# Varying a minibinder against phenylphosphate carboxylase subunit delta

The target is bacterial phenylphosphate carboxylase subunit delta.

Target sequence: MKPTKAQWARIKLLATDVDGVLTDATVLYGAEGELAKPFFIRDGMGLRLLEGAGVRVAVVTSEDSALVGARVKKLMLSAYRPGQKRKGEAMAALRAEFSVAPEEIAYIGDDVNDLEAFAAVGIAVAPADGHSLLRQKAHFVSAFAGGRGCVREVADLILEAKGIDSGLLWANLHPQSVARDSGSV

Starting binder sequence: SETVRLVREYYEQLGVLVAQILDAGARLKADPNDREARREFDAAQARYQEVIRLLSAARPELEAENQ

Predicted structure:
Amino acid sequence: MKPTKAQWARIKLLATDVDGVLTDATVLYGAEGELAKPFFIRDGMGLRLLEGAGVRVAVVTSEDSALVGARVKKLMLSAYRPGQKRKGEAMAALRAEFSVAPEEIAYIGDDVNDLEAFAAVGIAVAPADGHSLLRQKAHFVSAFAGGRGCVREVADLILEAKGIDSGLLWANLHPQSVARDSGSV
Amino acid sequence: SETVRLVREYYEQLGVLVAQILDAGARLKADPNDREARREFDAAQARYQEVIRLLSAARPELEAENQ
Repeated sequence: MKPTKAQWARIKLLATDVDGVLTDATVLYGAEGELAKPFFIRDGMGLRLLEGAGVRVAVVTSEDSALVGARVKKLMLSAYRPGQKRKGEAMAALRAEFSVAPEEIAYIGDDVNDLEAFAAVGIAVAPADGHSLLRQKAHFVSAFAGGRGCVREVADLILEAKGIDSGLLWANLHPQSVARDSGSV
Repeated sequence: SETVRLVREYYEQLGVLVAQILDAGARLKADPNDREARREFDAAQARYQEVIRLLSAARPELEAENQ
């Protein structure tokens, strides 16, 4: 059964995998390691909007990638947890650190190493092109593929359920824009 | 840690403030001369910006703790 509006509205923390979720599972390698990961800009906007609305974002990955760390820093996300082989334990640690209940966390994961996290959160999400077992176990299957808007869709669902207008929220994240609008509101 | 707890409280305040801005904004759209809604909108917006500044100051410290 799909999550209700009330279940989406309770979310205080969005935890997301990277490869196959924030990316299309593509990485460019050179002889000395990772060269680039293609991130989707619209997902980044969604994550920024969540943080500005007080919904925190944690990026959780089994890899240890400086490229991901730089992206997390650029987007000013609340947490980056590299090297996490056991995603269930990672969710328990996040719950303790952020003082949130399981029903207040959503997780987006695409492959079998994400199944532990699915069991540990209130809303488990798979991208449209996620592994079939994850799509079967998810509470919500995104209409969008990894790296192609699945994270943005989840961000929008959370904000909509909370009754948050993204345009007004964005204006308040950018005070200069707010100053121009405050005279007419 | 104390920094973690403080940041959590700030994020909770952001959620409350966004709701207040949206509510007062809707009342101003319905009646642009609603002085109470104007006062509430302006106060919530100013506090929102203050909390954003406080988070910007606290988050480098929080990132250092996580490394």

All structures and effects on binding described here are predicted by computation, and none has been measured.

Trial 1. The binder's E9, on helix 1, has no stable contact with the target. What does E to S at position 9 do? Result: Affinity is expected to stay about the same, and the starting sequence remains the best design so far. Serine makes no lasting contact either, which suggests that the interface has little use for this side chain.

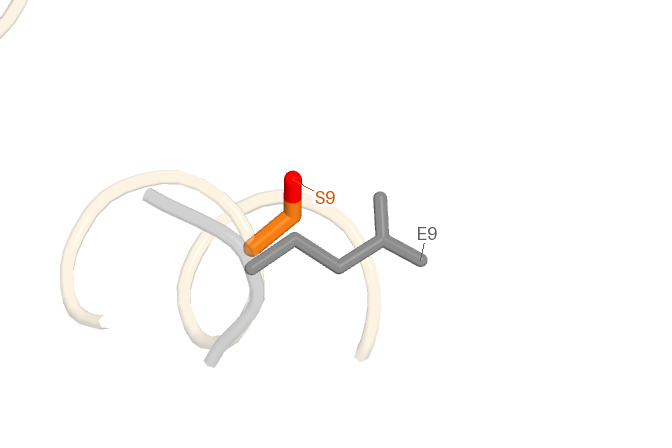
E to S at position 9, with no target residue near enough to draw; close-ups show the old side chain in gray, the new one in orange and target residues in blue. Here and below, any dashes link polar atoms that lie close in one sampled model; some don't hold up in repeat predictions, and the text doesn't count them.

Trial 2. On helix 2, the binder's I52 just grazes the target's L173. How does a larger hydrophobic residue fare, with I to F at position 52? Result: The substitution is expected to reduce affinity and is dropped. The variant cannot be placed reliably on the target, so its contacts offer no explanation, though the rigid ring may be too bulky here.

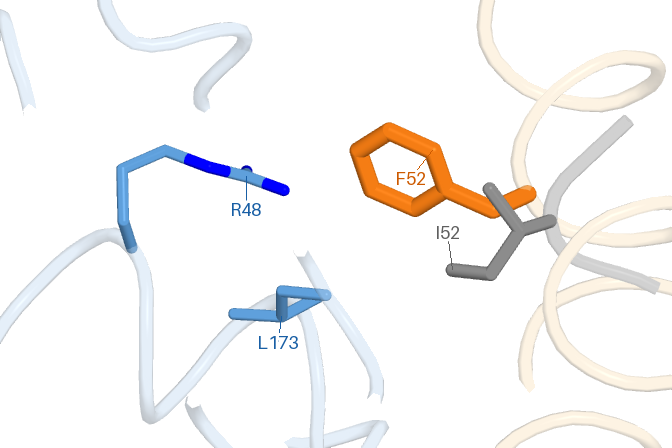
I to F at position 52, with the target's R48 and L173.

Trial 3. The binder's R8, on helix 1, lightly brushes the target's R56, F98 and S99, while I52 grazes the target's L173. What follows from R to D at position 8 together with I to L at position 52? Result: The pair is expected to enhance affinity, and both substitutions enter the best design so far. D8 forms a salt bridge with the target's R56, and L52 has no steady partner. Replacing a positive charge near R56 with a negative one is a plausible cause, but the effects of the two substitutions cannot be separated.

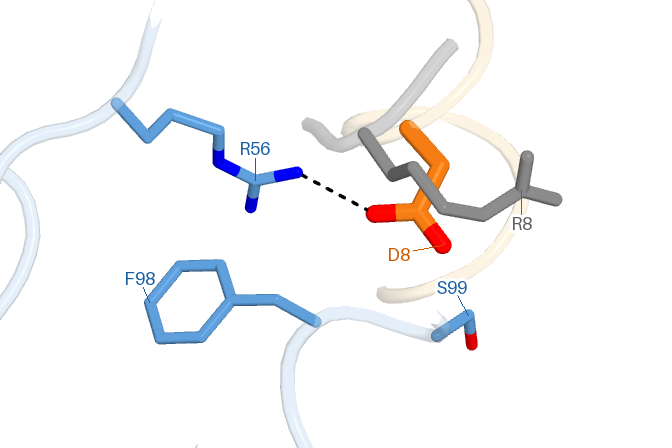
R to D at position 8, with the target's R56, F98 and S99.

Trial 4. From helix 2, the binder's R59 hydrogen bonds to the backbone of the target's M76. Does R to K at position 59 make a difference? Result: Predicted affinity is essentially unchanged, so R59 stays. Lysine makes the same bond and also rests against M76. Either long, positively charged donor seems able to serve here.

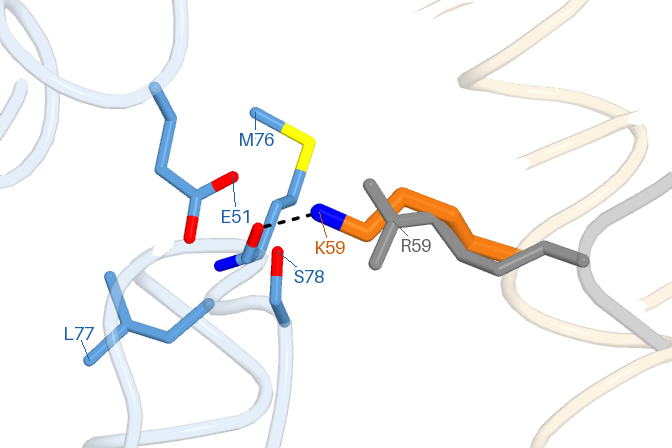
R to K at position 59, with the target's E51, M76, L77 and S78.

Trial 5. The binder's Y48, on helix 2, hydrogen bonds to the backbone of the target's G52. What happens with Y to R at position 48? Result: This is expected to reduce affinity greatly, and Y48 is retained. No dependable bound arrangement emerges. Arginine can also donate hydrogen bonds, but its flexible, charged chain is probably a poor stand-in for a ring that holds a hydroxyl in place.

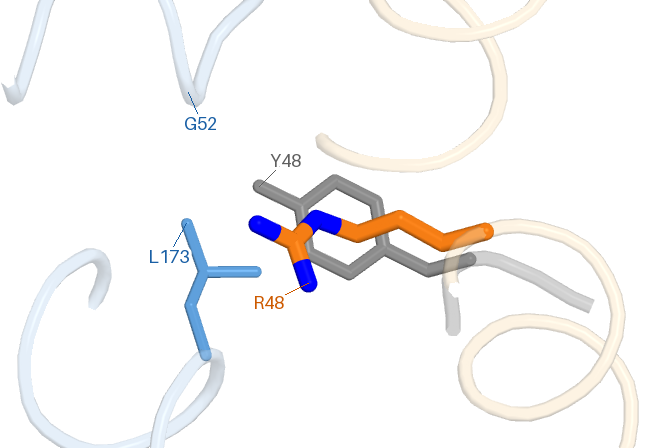
Y to R at position 48, with the target's G52 and L173.

Trial 6. On helix 1, the binder's Y11 hydrogen bonds to the target's E51 and lies against G54 and R56. The neighbouring binder residue, E12, has only a glancing contact with the target's K12. What comes of Y to N at position 11 with E to P at position 12? Result: Together they are expected to reduce affinity sharply, and neither is kept. The binder's placement is too uncertain to assign contacts. Asparagine lacks tyrosine's reach and proline tends to disrupt helices, so either or both could be responsible.

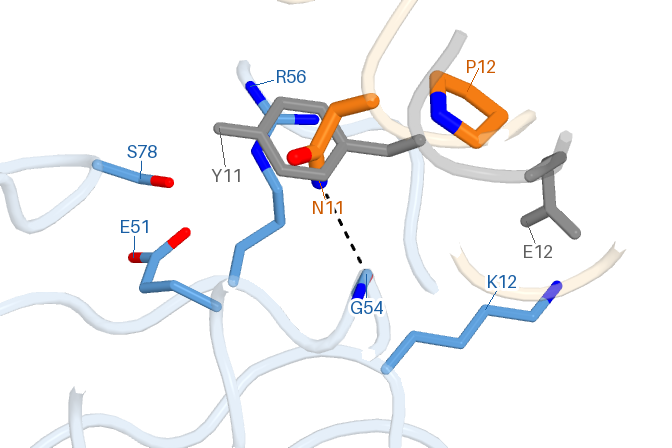
Y to N at position 11 and E to P at position 12, with the target's K12, E51, G54, R56 and S78.

Trial 7. The binder's Y48 bonds to the backbone of the target's G52. How does a nonpolar side chain compare, with Y to L at position 48? Result: A large reduction in affinity is expected, so tyrosine stays. Again there is no trustworthy model of the complex. Leucine and arginine both lack the hydroxyl-bearing ring, which suggests that this site depends on tyrosine's combination of shape and hydrogen bonding.

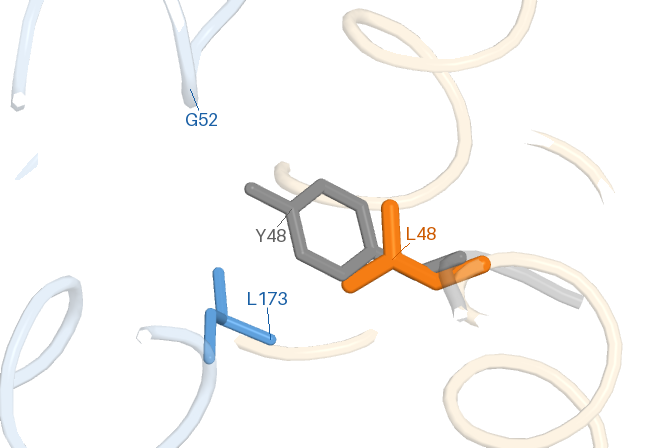
Y to L at position 48, laid onto the earlier design's pose, with the target's G52 and L173.

Trial 8. The binder's D8 forms a salt bridge with the target's R56. What is the effect of D to W at position 8? Result: Tryptophan is expected to reduce affinity greatly, and D8 remains. The variant has no well-defined position on the target. A neutral ring cannot form the salt bridge, and its bulk may add to the cost.

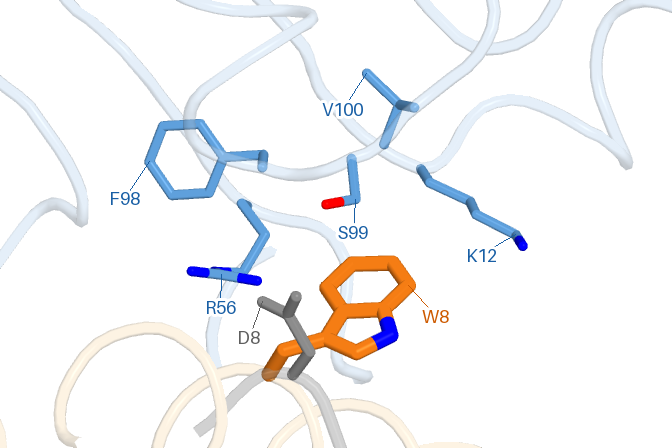
D to W at position 8, with the target's K12, R56, F98, S99 and V100.

Trial 9. Near the start of helix 1, the binder's V4 makes no consistent contact with the target. Does V to K at position 4 matter? Result: It is expected to enhance affinity greatly, and K4 joins the best design so far. Lysine lies against the target's E97 and hydrogen bonds to its backbone. The longer chain probably spans a gap that valine cannot, and its positive charge may suit this acidic neighbour.

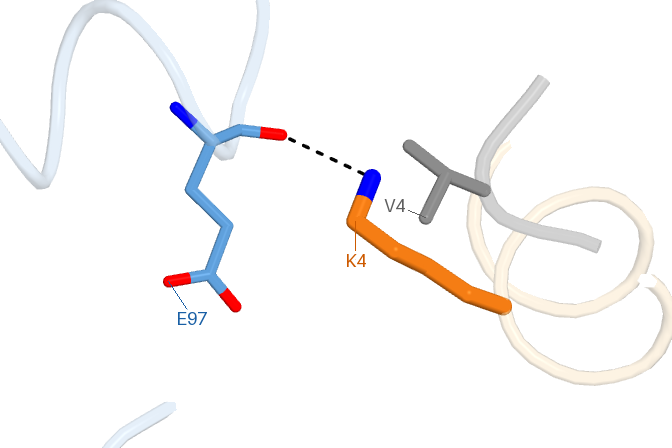
V to K at position 4, with the target's E97.

Trial 10. The binder's Y11 now hydrogen bonds to the target's E51 and leans on R56. What does another hydroxyl-bearing residue do, with Y to T at position 11? Result: Expected affinity falls steeply, so the substitution is set aside. Threonine touches the target's G54 and R56 but makes no bond to E51, and the binder's R59 loses its bond to the backbone of the target's L77. The short side chain may fill the site poorly and let the binder shift.

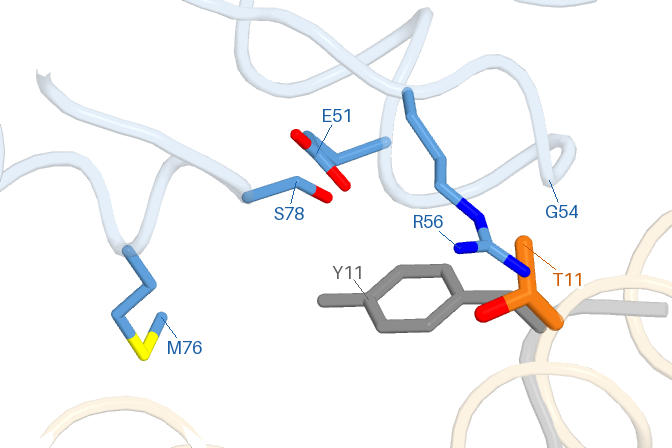
Y to T at position 11, with the target's E51, G54, R56, M76 and S78.

Trial 11. The binder's L22, on helix 1, sits against the target's hydrophobic I164 and L168. How does L to T at position 22 fare? Result: The substitution is expected to enhance affinity and is carried forward. Threonine contacts the target's I164 and D165 and hydrogen bonds to the D165 backbone. Elsewhere, the binder's V18 and F41 gain contacts with the target's L169 and L168, respectively, while its Y48 and R59 lose their packing against the target's L173 and M76. A small side chain with both a methyl and a hydroxyl seems to suit this target loop, and may let nearby hydrophobic residues settle closer.

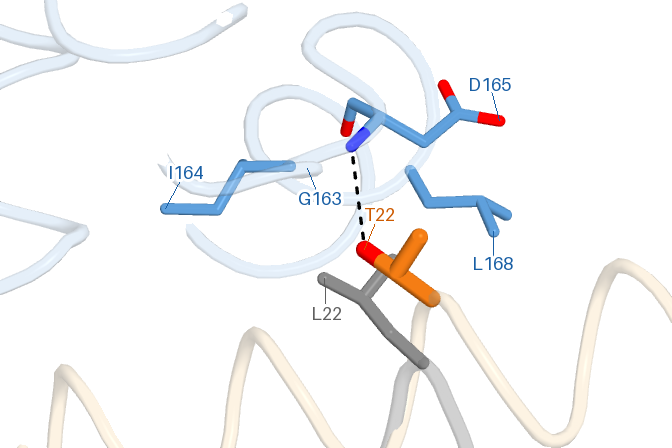
L to T at position 22, with the target's G163, I164, D165 and L168.

Trial 12. On helix 2, the binder's Q49 hydrogen bonds to the backbone of the target's N172. What follows from Q to S at position 49? Result: Little change in affinity is expected, and Q49 stays. Serine has no persistent contact with the target, so the glutamine's bond appears to contribute little.

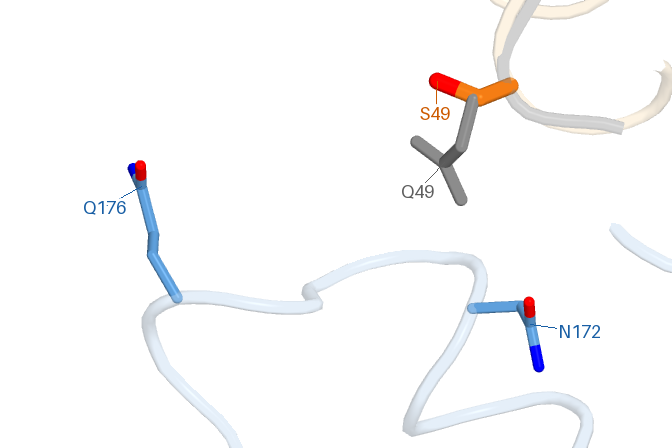
Q to S at position 49, with the target's N172 and Q176.

Trial 13. The binder's G15, on helix 1, only skims the target's A53 and G54. What happens with G to E at position 15? Result: Glutamate is expected to reduce affinity and is not adopted. It forms a salt bridge with the target's K162, but the bridge between the binder's E12 and the target's K12 disappears. One charge pair replaces another, and fitting a side chain so near the target may carry its own cost.

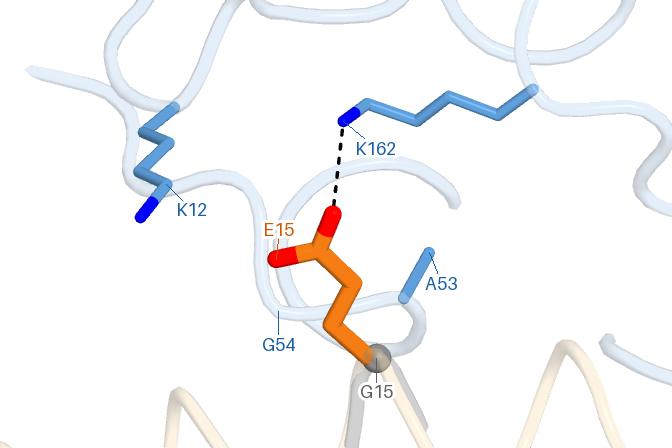
G to E at position 15, with the target's K12, A53, G54 and K162.

Trial 14. The binder's Q49 bonds to the backbone of the target's N172, and its L52 now rests on the target's L173. What comes of Q to F at position 49 with L to M at position 52? Result: The combination is expected to reduce affinity, so neither is kept. F49 lies against the target's N172 and P175 without the hydrogen bond, and M52 scarcely reaches L173. Since serine at position 49 is tolerated without that bond, the added bulk or looser packing at position 52 is a likelier cause.

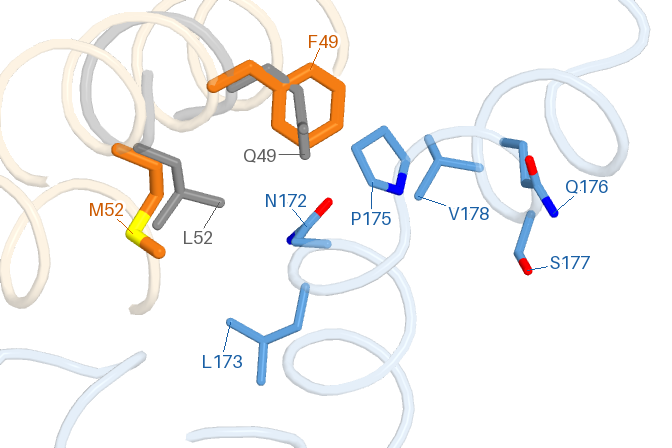
Q to F at position 49 and L to M at position 52, with target residues including N172, L173 and P175.

Trial 15. In the best design so far, Y11 lies against the target's G54 and R56, and L52 against the target's L173. How does Y to Q at position 11 fare alongside L to T at position 52? Result: A large drop in affinity is predicted, and both are discarded. Q11 hydrogen bonds to the target's E51 and touches R56, while T52 has no stable contact. The binder's Y48 regains the target's L173, but its E12, V18 and T22 lose their respective interactions with the target's K12, L169 and I164. Either substitution might cause this wider loosening.

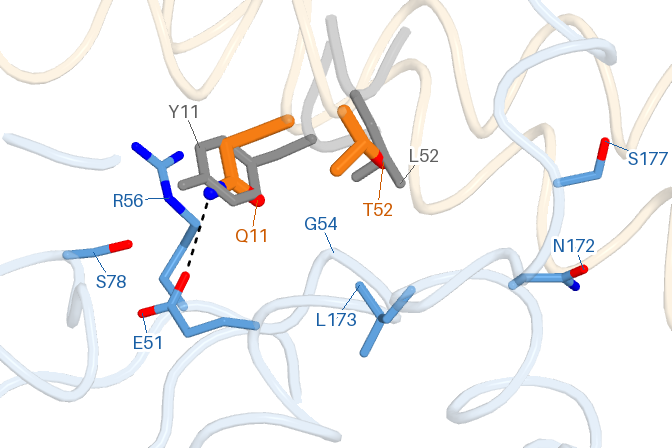
Y to Q at position 11 and L to T at position 52, with target residues including E51, G54, R56 and L173.

Trial 16. The binder's Y11 rests against the target's G54 and R56. What does Y to L at position 11 do on its own? Result: Leucine is expected to reduce affinity greatly, so Y11 is retained. L11 touches the same two residues, but the salt bridge from the binder's E12 to the target's K12 is lost. The binder's R59 gains a salt bridge with the target's E51 and loses its bond to the L77 backbone. As with the other replacements here, the missing aromatic ring may alter how the binder sits.

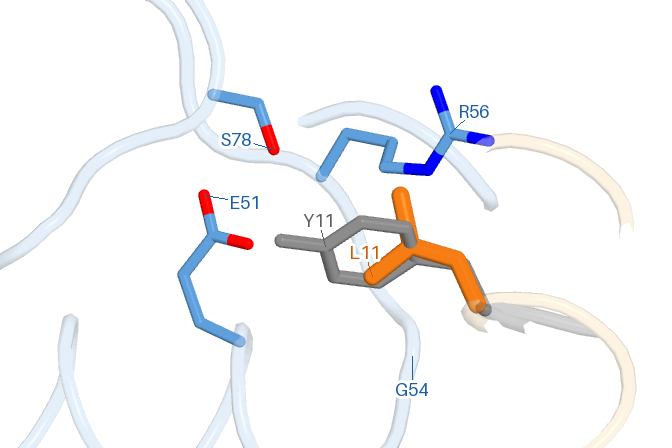
Y to L at position 11, with the target's E51, G54, R56 and S78.

The best design overall carries V to K at position 4, R to D at position 8, L to T at position 22 and I to L at position 52. Together these are expected to enhance affinity greatly over the start, and the interface is modelled with confidence.

Final binder sequence: SETKRLVDEYYEQLGVLVAQITDAGARLKADPNDREARREFDAAQARYQEVLRLLSAARPELEAENQ

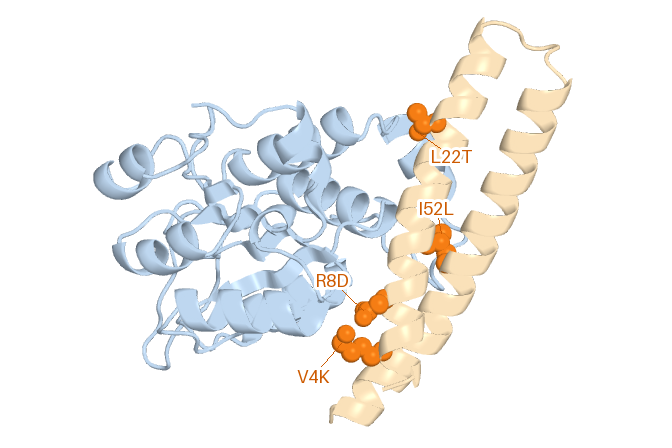
The whole final complex, with the target in pale blue, the binder in pale orange and side chains that differ from the start as orange spheres.

For this target, the predictions favor a binder with tyrosines at positions 11 and 48, the first against the target's G54 and R56 and the second bonded to its G52 backbone. Along helix 1, they favor a lysine at position 4 to reach the target's E97, acidic residues at positions 8 and 12 facing its R56 and K12, and a threonine at position 22 to bond to its D165 backbone. The binder's hydrophobic V18, I21, F41 and L52 cover the target's I164, L168, L169 and L173, although only position 52 is varied among these. Position 59 accepts arginine or lysine as a donor to the target's backbone, and positions 9 and 49 tolerate serine.

The predictions weigh against replacing either tyrosine, placing tryptophan at position 8 or phenylalanine at position 52, and exchanging the glycine at position 15 for glutamate. Proline within helix 1 is also a likely risk, though it is never tried alone.